# Reading a minibinder interface, one mutant at a time

The target was a zinc-finger domain-containing protein from an unclassified Sphingomonas, and the sequence used may represent just one domain of it. The binding site spanned helices, strands and loops, with many arginines and several exposed aromatic side chains.

Target sequence: MKRTIRHRCGHLQHHDIFTFTAADQTRTELRLERQRCADCMATARAEQAAADRAAIAGYALPPLTGSARQVAWADTIRTERLAKLVRSHPARIAGLAAQVDAKWWIDHRRTPDDALMQSTLSVA

The starting design, a 90-residue minibinder: GLEELLDMLVDELKQLFFAFEAKYKIYAVYDLNGKLRVLVVKEEEVSKLYSPDFSYTDPGIYAFELKLPEDFEKAFNEIYKIVEEEDKKQ

All structures and binding outcomes here were predicted computationally, and none was measured in an experiment. Each mutant was made from, and compared with, the best design up to that point, called the current lead.

## 1. Y56F

Binder Tyr56 lay in a loop against target Phe20. Removing its hydroxyl was predicted to be neutral, and the starting design remained the current lead. Phe56 made the same contact, suggesting that the ring was sufficient there.

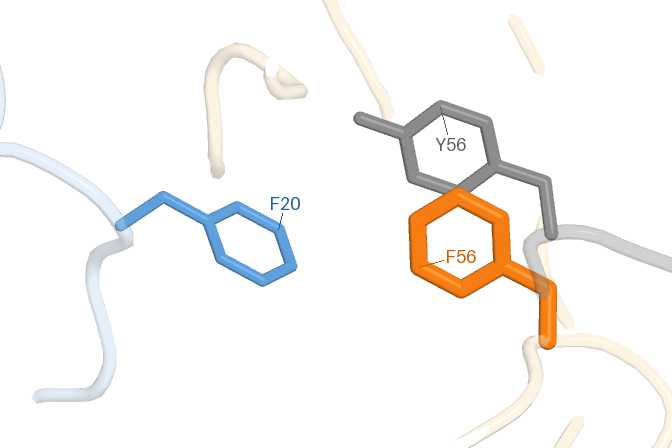
Y56F beside target Phe20, with the old side chain in gray, the new one in orange and the target in blue. Dashes in these pictures mark polar contacts in a single prediction; the description keeps to bonds found in a majority of the models.

## 2. F18E, A19F and Y56F

In the binder's first helix, Phe18 touched target Arg69 and Ala19 touched target Gln70 and Trp73, while loop residue Tyr56 met target Phe20. The mutant showed a large predicted loss and could not be placed reliably on the target. Since Y56F alone had been neutral, one or both helix substitutions were probably responsible.

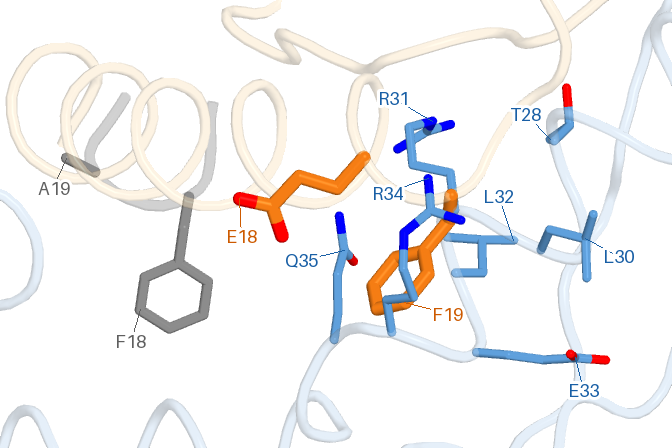
A19F and F18E laid onto the earlier design's pose, with target Thr28 and Leu30 through Gln35.

## 3. E12R

Glu12, in the binder's first helix, formed salt bridges with target Arg109 and Arg110. Predicted binding was far weaker with its charge reversed. Arg12 still touched target Arg110, but put a positive charge beside both arginines, probably turning attraction into repulsion.

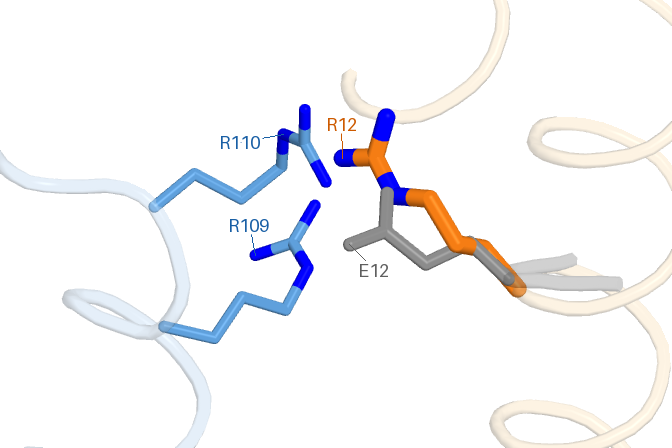
E12R with target Arg109 and Arg110.

## 4. A19D, V29M and E84Q

Binder Ala19 touched target Gln70 and Trp73, strand residue Val29 rested on target Phe18 and Phe20, and third-helix Glu84 paired with target Lys103. The combination was predicted to be strongly deleterious. No dependable bound arrangement emerged. Placing aspartate against a tryptophan may have been costly, but the three effects could not be separated.

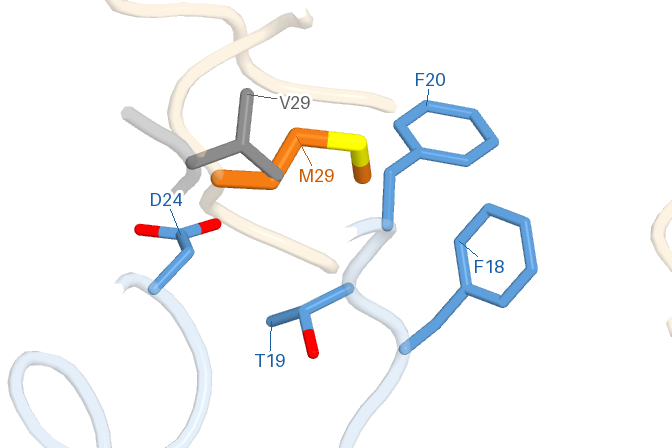
V29M with target Phe18, Thr19, Phe20 and Asp24.

## 5. A28P

Ala28, in the binder's first strand, only grazed target Phe18, Thr28 and Arg31. Proline gave a predicted gain, and this mutant became the current lead.

Pro28 also made only light contact. Elsewhere, binder Met8 and Glu12 settled against the target loop carrying Arg109 and Arg110, while binder Glu3 and Leu6 lost contacts. Proline restricts the backbone and may have adjusted how the binder sat, though its own contacts did not explain the gain.

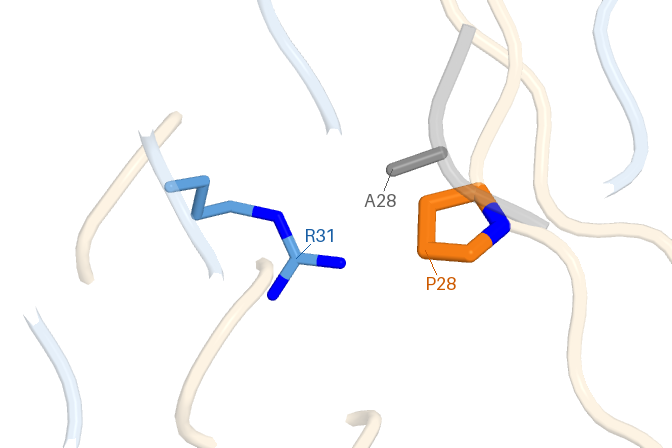
A28P near target Arg31.

## 6. E12F and F20L

Binder Glu12 paired with target Arg109 and Arg110, and binder Phe20, at the end of the same helix, leaned on target Arg69. This mutant underperformed by a wide margin in silico. Leu20 kept its contact, but Phe12 met target Trp73 in place of the arginines. The lost salt bridges were a likely cause, although F20L may have contributed.

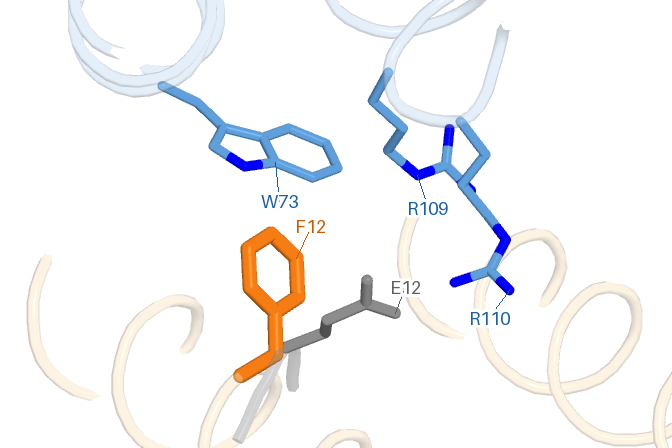
E12F with target Trp73, Arg109 and Arg110.

## 7. F20I and F76W

Binder Phe20 touched target Arg69, while Phe76 in the binder's third helix lay against target Trp73 and Arg109. The pair brought a predicted loss. Ile20 shifted to target Gln70, and Trp76 retained only the Arg109 contact. Either new shape may have fitted less well than phenylalanine.

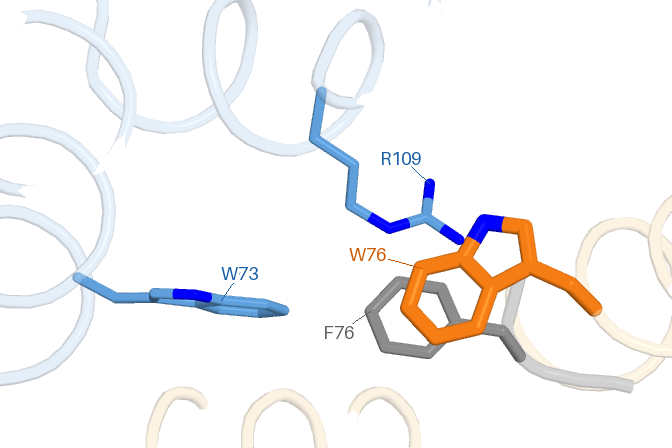
F76W with target Trp73 and Arg109.

## 8. E12D, P28A and Y30R

Binder Glu12 bridged target Arg109 and Arg110, Pro28 skimmed the target surface, and strand residue Tyr30 touched target Asp24 and Arg27. The mutant outperformed the current lead in silico, so all three substitutions were carried forward, including the return to Ala28.

Asp12 kept both salt bridges, and target Arg110 gained a backbone hydrogen bond with binder Met8 and a salt bridge with binder Asp11. Arg30 kept the backbone hydrogen bond to target Asp24, whose charge complemented it, but sat near the positive target Arg27. The shorter aspartate may have drawn the helix closer, though no substitution could be credited individually.

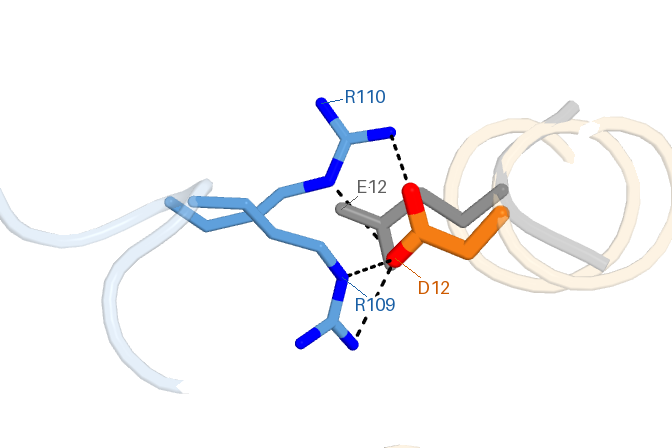
E12D with target Arg109 and Arg110.

## 9. L16I

Leu16, in the binder's first helix, rested against target Trp73. Exchanging it for its isomer caused a large predicted loss. Ile16 still touched Trp73, but that ring lost its hydrogen bond with binder Gln15 and its contact with binder Ala19. Isoleucine branches closer to the backbone and favors helices less, which may have disturbed its neighbors' fit.

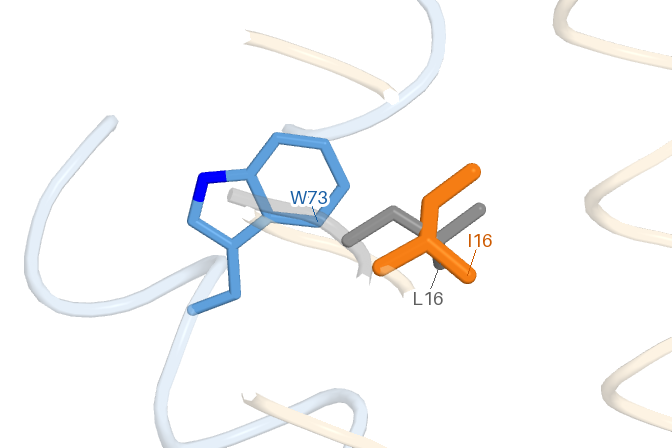
L16I beside target Trp73.

## 10. Q15I and D87W

Binder Gln15 hydrogen-bonded to target Trp73, and Asp87 in the binder's third helix formed a salt bridge with target Arg69. Predicted binding was weaker. Both new side chains touched the same partners without those polar bonds, and binder Asp11 lost its salt bridges to target Arg45 and Arg110. Hydrophobic contact apparently did not compensate.

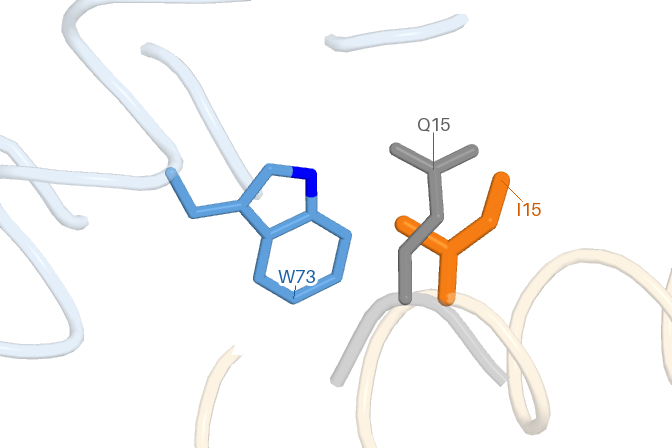
Q15I beside target Trp73.

## 11. K23N and K89Q

Neither binder lysine, Lys23 in a loop or Lys89 in the third helix, had a consistent partner on the target. The substitutions were predicted to be neutral and were not kept. The new residues also stayed clear of the target, which likely explained the tolerance.

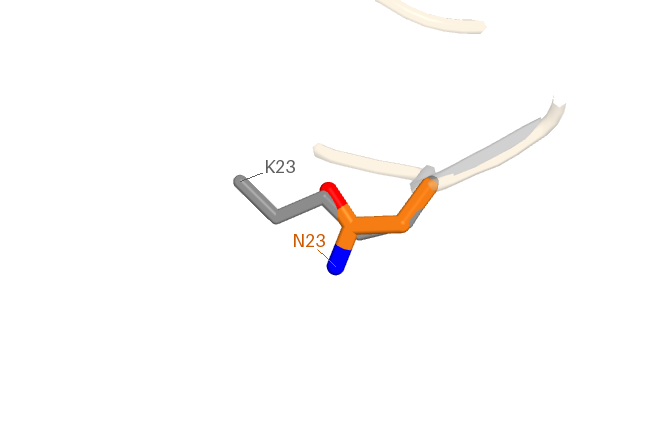
K23N, with no target residue close enough to draw.

## 12. E21G, V29F and L68S

Binder loop residue Glu21 formed a salt bridge with target Arg69, Val29 touched target Phe18 and Phe20, and loop residue Leu68 had no regular contact. Predicted binding was essentially unchanged, and the current lead stood. Gly21 gave up the salt bridge, while Phe29 additionally reached target Thr19. The effects may have been small or may have cancelled.

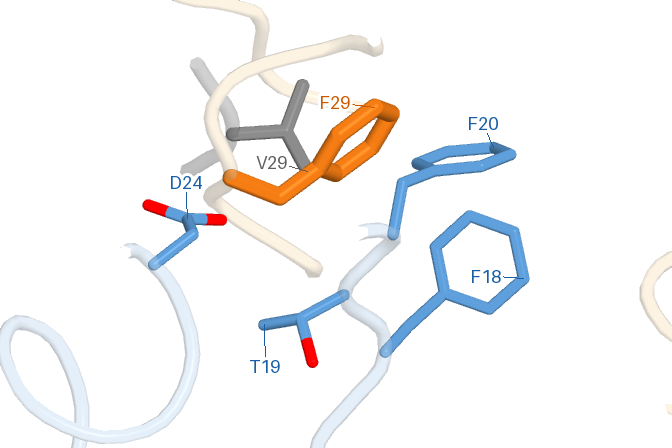
V29F with target Phe18, Thr19, Phe20 and Asp24.

## 13. A19F and A28P

Binder Ala19 offered only a methyl group to target Trp73, and Ala28 brushed target Phe18 and Asp24. Together the substitutions were predicted to be beneficial, and both entered the current lead.

Phe19 spread across target Ala72, Trp73 and Thr76, although binder Gln15 lost its hydrogen bond to Trp73. Covering more of this target helix plausibly helped, but proline had helped alone before and may have shared the credit. The result also pointed toward F18E as the problem in mutant 2.

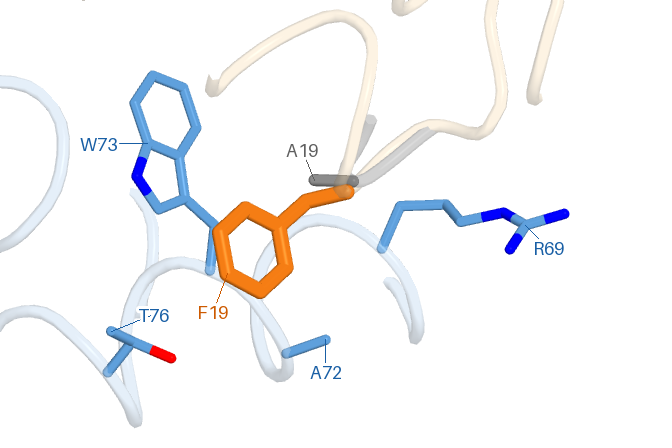
A19F with target Arg69, Ala72, Trp73 and Thr76.

## 14. F19Y

Binder Phe19 covered target Ala72, Trp73 and Thr76. Adding a hydroxyl made little difference in silico, so phenylalanine stayed. Tyr19 kept the first two contacts and hydrogen-bonded to Thr76. That bond may have merely repaid the cost of taking the hydroxyl out of water.

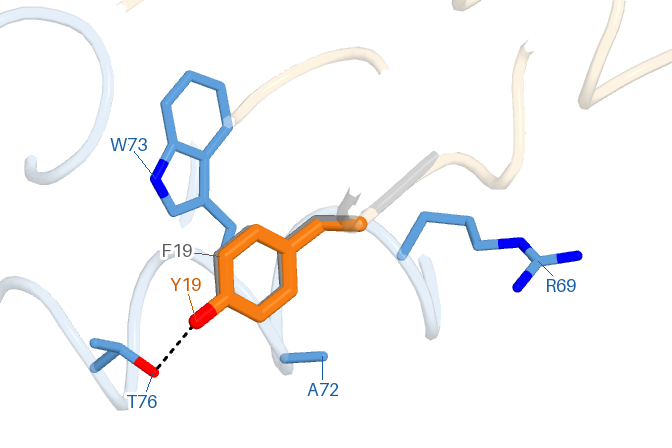
F19Y with target Arg69, Ala72, Trp73 and Thr76.

## 15. E21D

Binder Glu21 lay against target Arg69 in a salt bridge. Shortening it was predicted to be neutral, leaving the current lead in place. Asp21 hardly reached the arginine. As in mutant 12, this bridge seemed dispensable, perhaps because binder Asp87 also paired with Arg69.

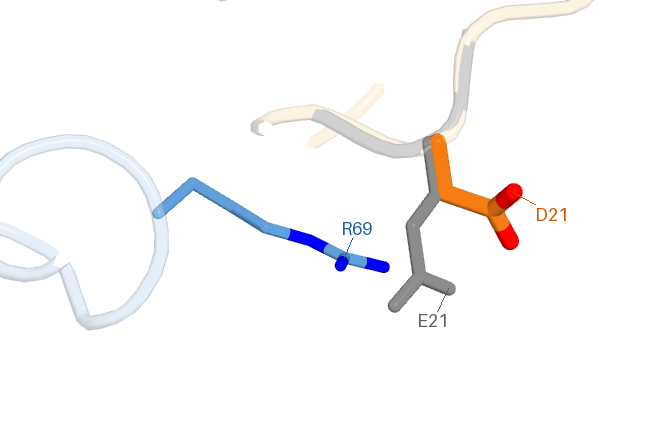
E21D near target Arg69.

## 16. D12R, V29F and D87Q

Binder Asp12 paired with target Arg109 and Arg110, Val29 touched target Phe18 and Phe20, and Asp87 paired with target Arg69. A large predicted loss followed. Phe29 kept its partners and Gln87 hydrogen-bonded to Arg69, but Arg12 faced like charges, and binder Met8 lost its backbone bond with Arg110. Given mutant 3, repulsion was the likeliest cause.

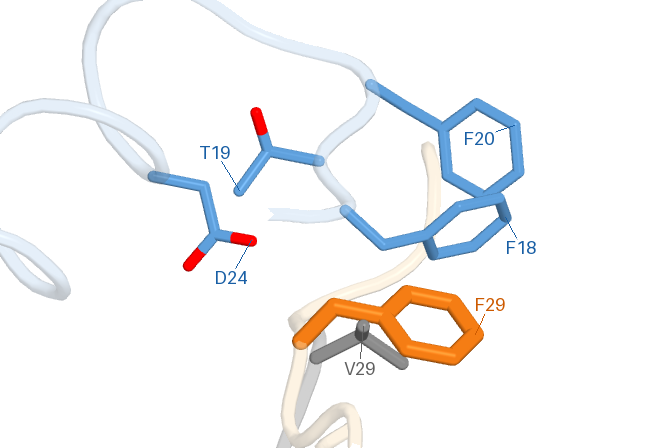
V29F with target Phe18, Thr19, Phe20 and Asp24.

## 17. D31V, L49F and E73Q

Binder strand residue Asp31 grazed target Phe20, second-helix Leu49 touched target Phe18, and third-helix Glu73 had no stable target contact. The mutant underperformed in silico. Val31 and Gln73 made no lasting contacts. Phe49 still met target Phe18, but binder Val29 and Leu39 no longer did, so the larger ring may have crowded them out.

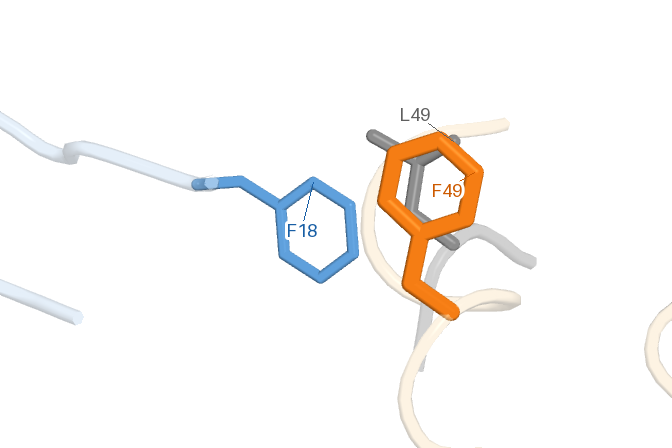
L49F beside target Phe18.

## 18. F20I

Binder Phe20 lay across target Arg69 and Gln70. Isoleucine was predicted to be deleterious. Ile20 made a backbone hydrogen bond to Arg69 but lost the packing, and binder Tyr80 lost touch with target Trp73. A flat ring probably suited this surface better, consistent with mutant 7.

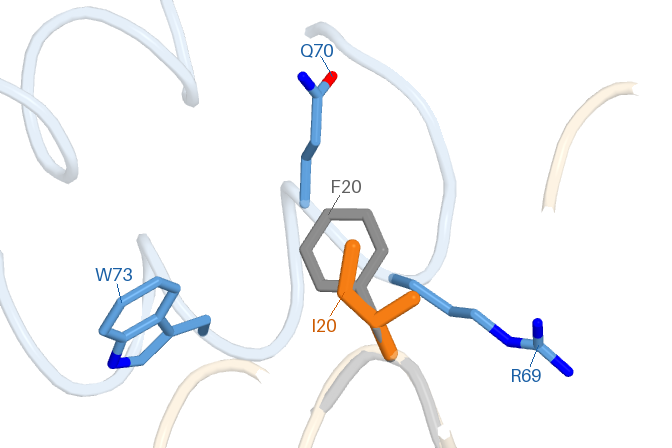
F20I with target Arg69, Gln70 and Trp73.

## 19. R30G, F76L and E84L

Binder Arg30 rested on target Asp24, Phe76 touched target Trp73 and Arg109, and Glu84 hydrogen-bonded to target Gln70. Predicted binding was weaker, and the current lead was retained. Gly30 made only glancing contact, Leu76 no longer reached Trp73, and Leu84 touched Gln70 without the bond. Binder Tyr80 also parted from target Trp73 and Lys103. Any of these losses could have contributed.

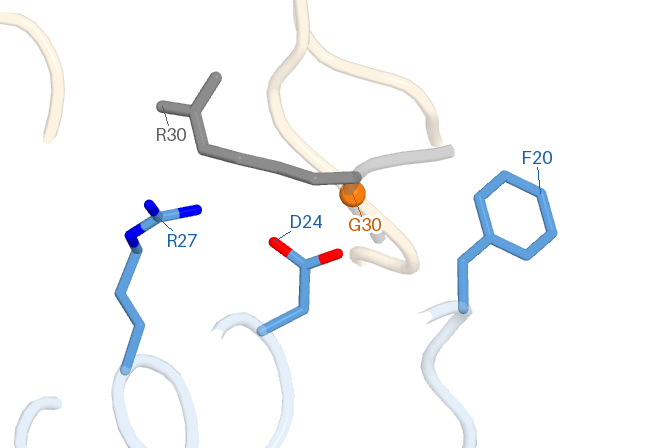
R30G with target Phe20, Asp24 and Arg27.

## What this target wants from a binder

The best design overall was mutant 13, which carried E12D, A19F, A28P and Y30R relative to the start. Its predicted binding was far stronger than the starting design's, and its interface was modelled with confidence.

Its sequence: GLEELLDMLVDDLKQLFFFFEAKYKIYPVRDLNGKLRVLVVKEEEVSKLYSPDFSYTDPGIYAFELKLPEDFEKAFNEIYKIVEEEDKKQ

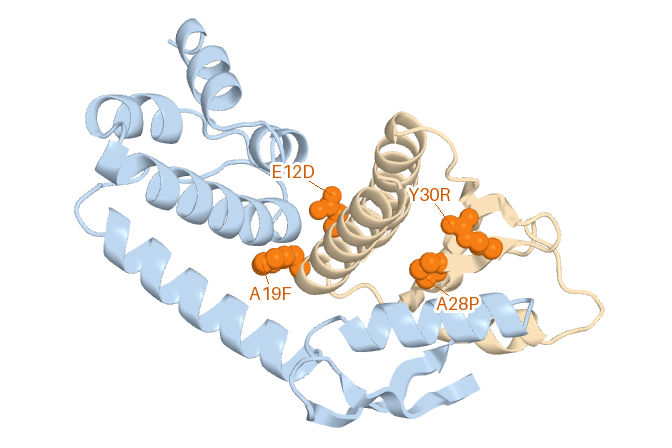
The whole final complex, with the target in pale blue, the binder in pale orange and side chains that differ from the start as orange spheres.

The predictions favored an acidic first helix facing the target's arginines, above all a carboxylate at binder position 12 for target Arg109 and Arg110. Around target Trp73, they favored leucine at binder position 16 and phenylalanine or tyrosine at 19, with binder Phe20 against target Arg69 and Gln70. Support for the ring at 19, and for keeping binder Gln15, Arg30 and Phe76, rested on combined substitutions.

On the other side of the site, target Phe18 and Phe20 were covered by a largely hydrophobic binder cluster that included Val29, Leu39, Leu49 and an aromatic residue at 56. Proline was favored nearby at binder position 28, while positions 21, 23 and 89 appeared tolerant.

The predictions argued against a positive or nonpolar residue at binder position 12 and against isoleucine at 16 or 20. Less certainly, they disfavored acids at 18 or 19, extra bulk at 49, and exchanging polar contacts for hydrophobic ones at 15, 84 and 87.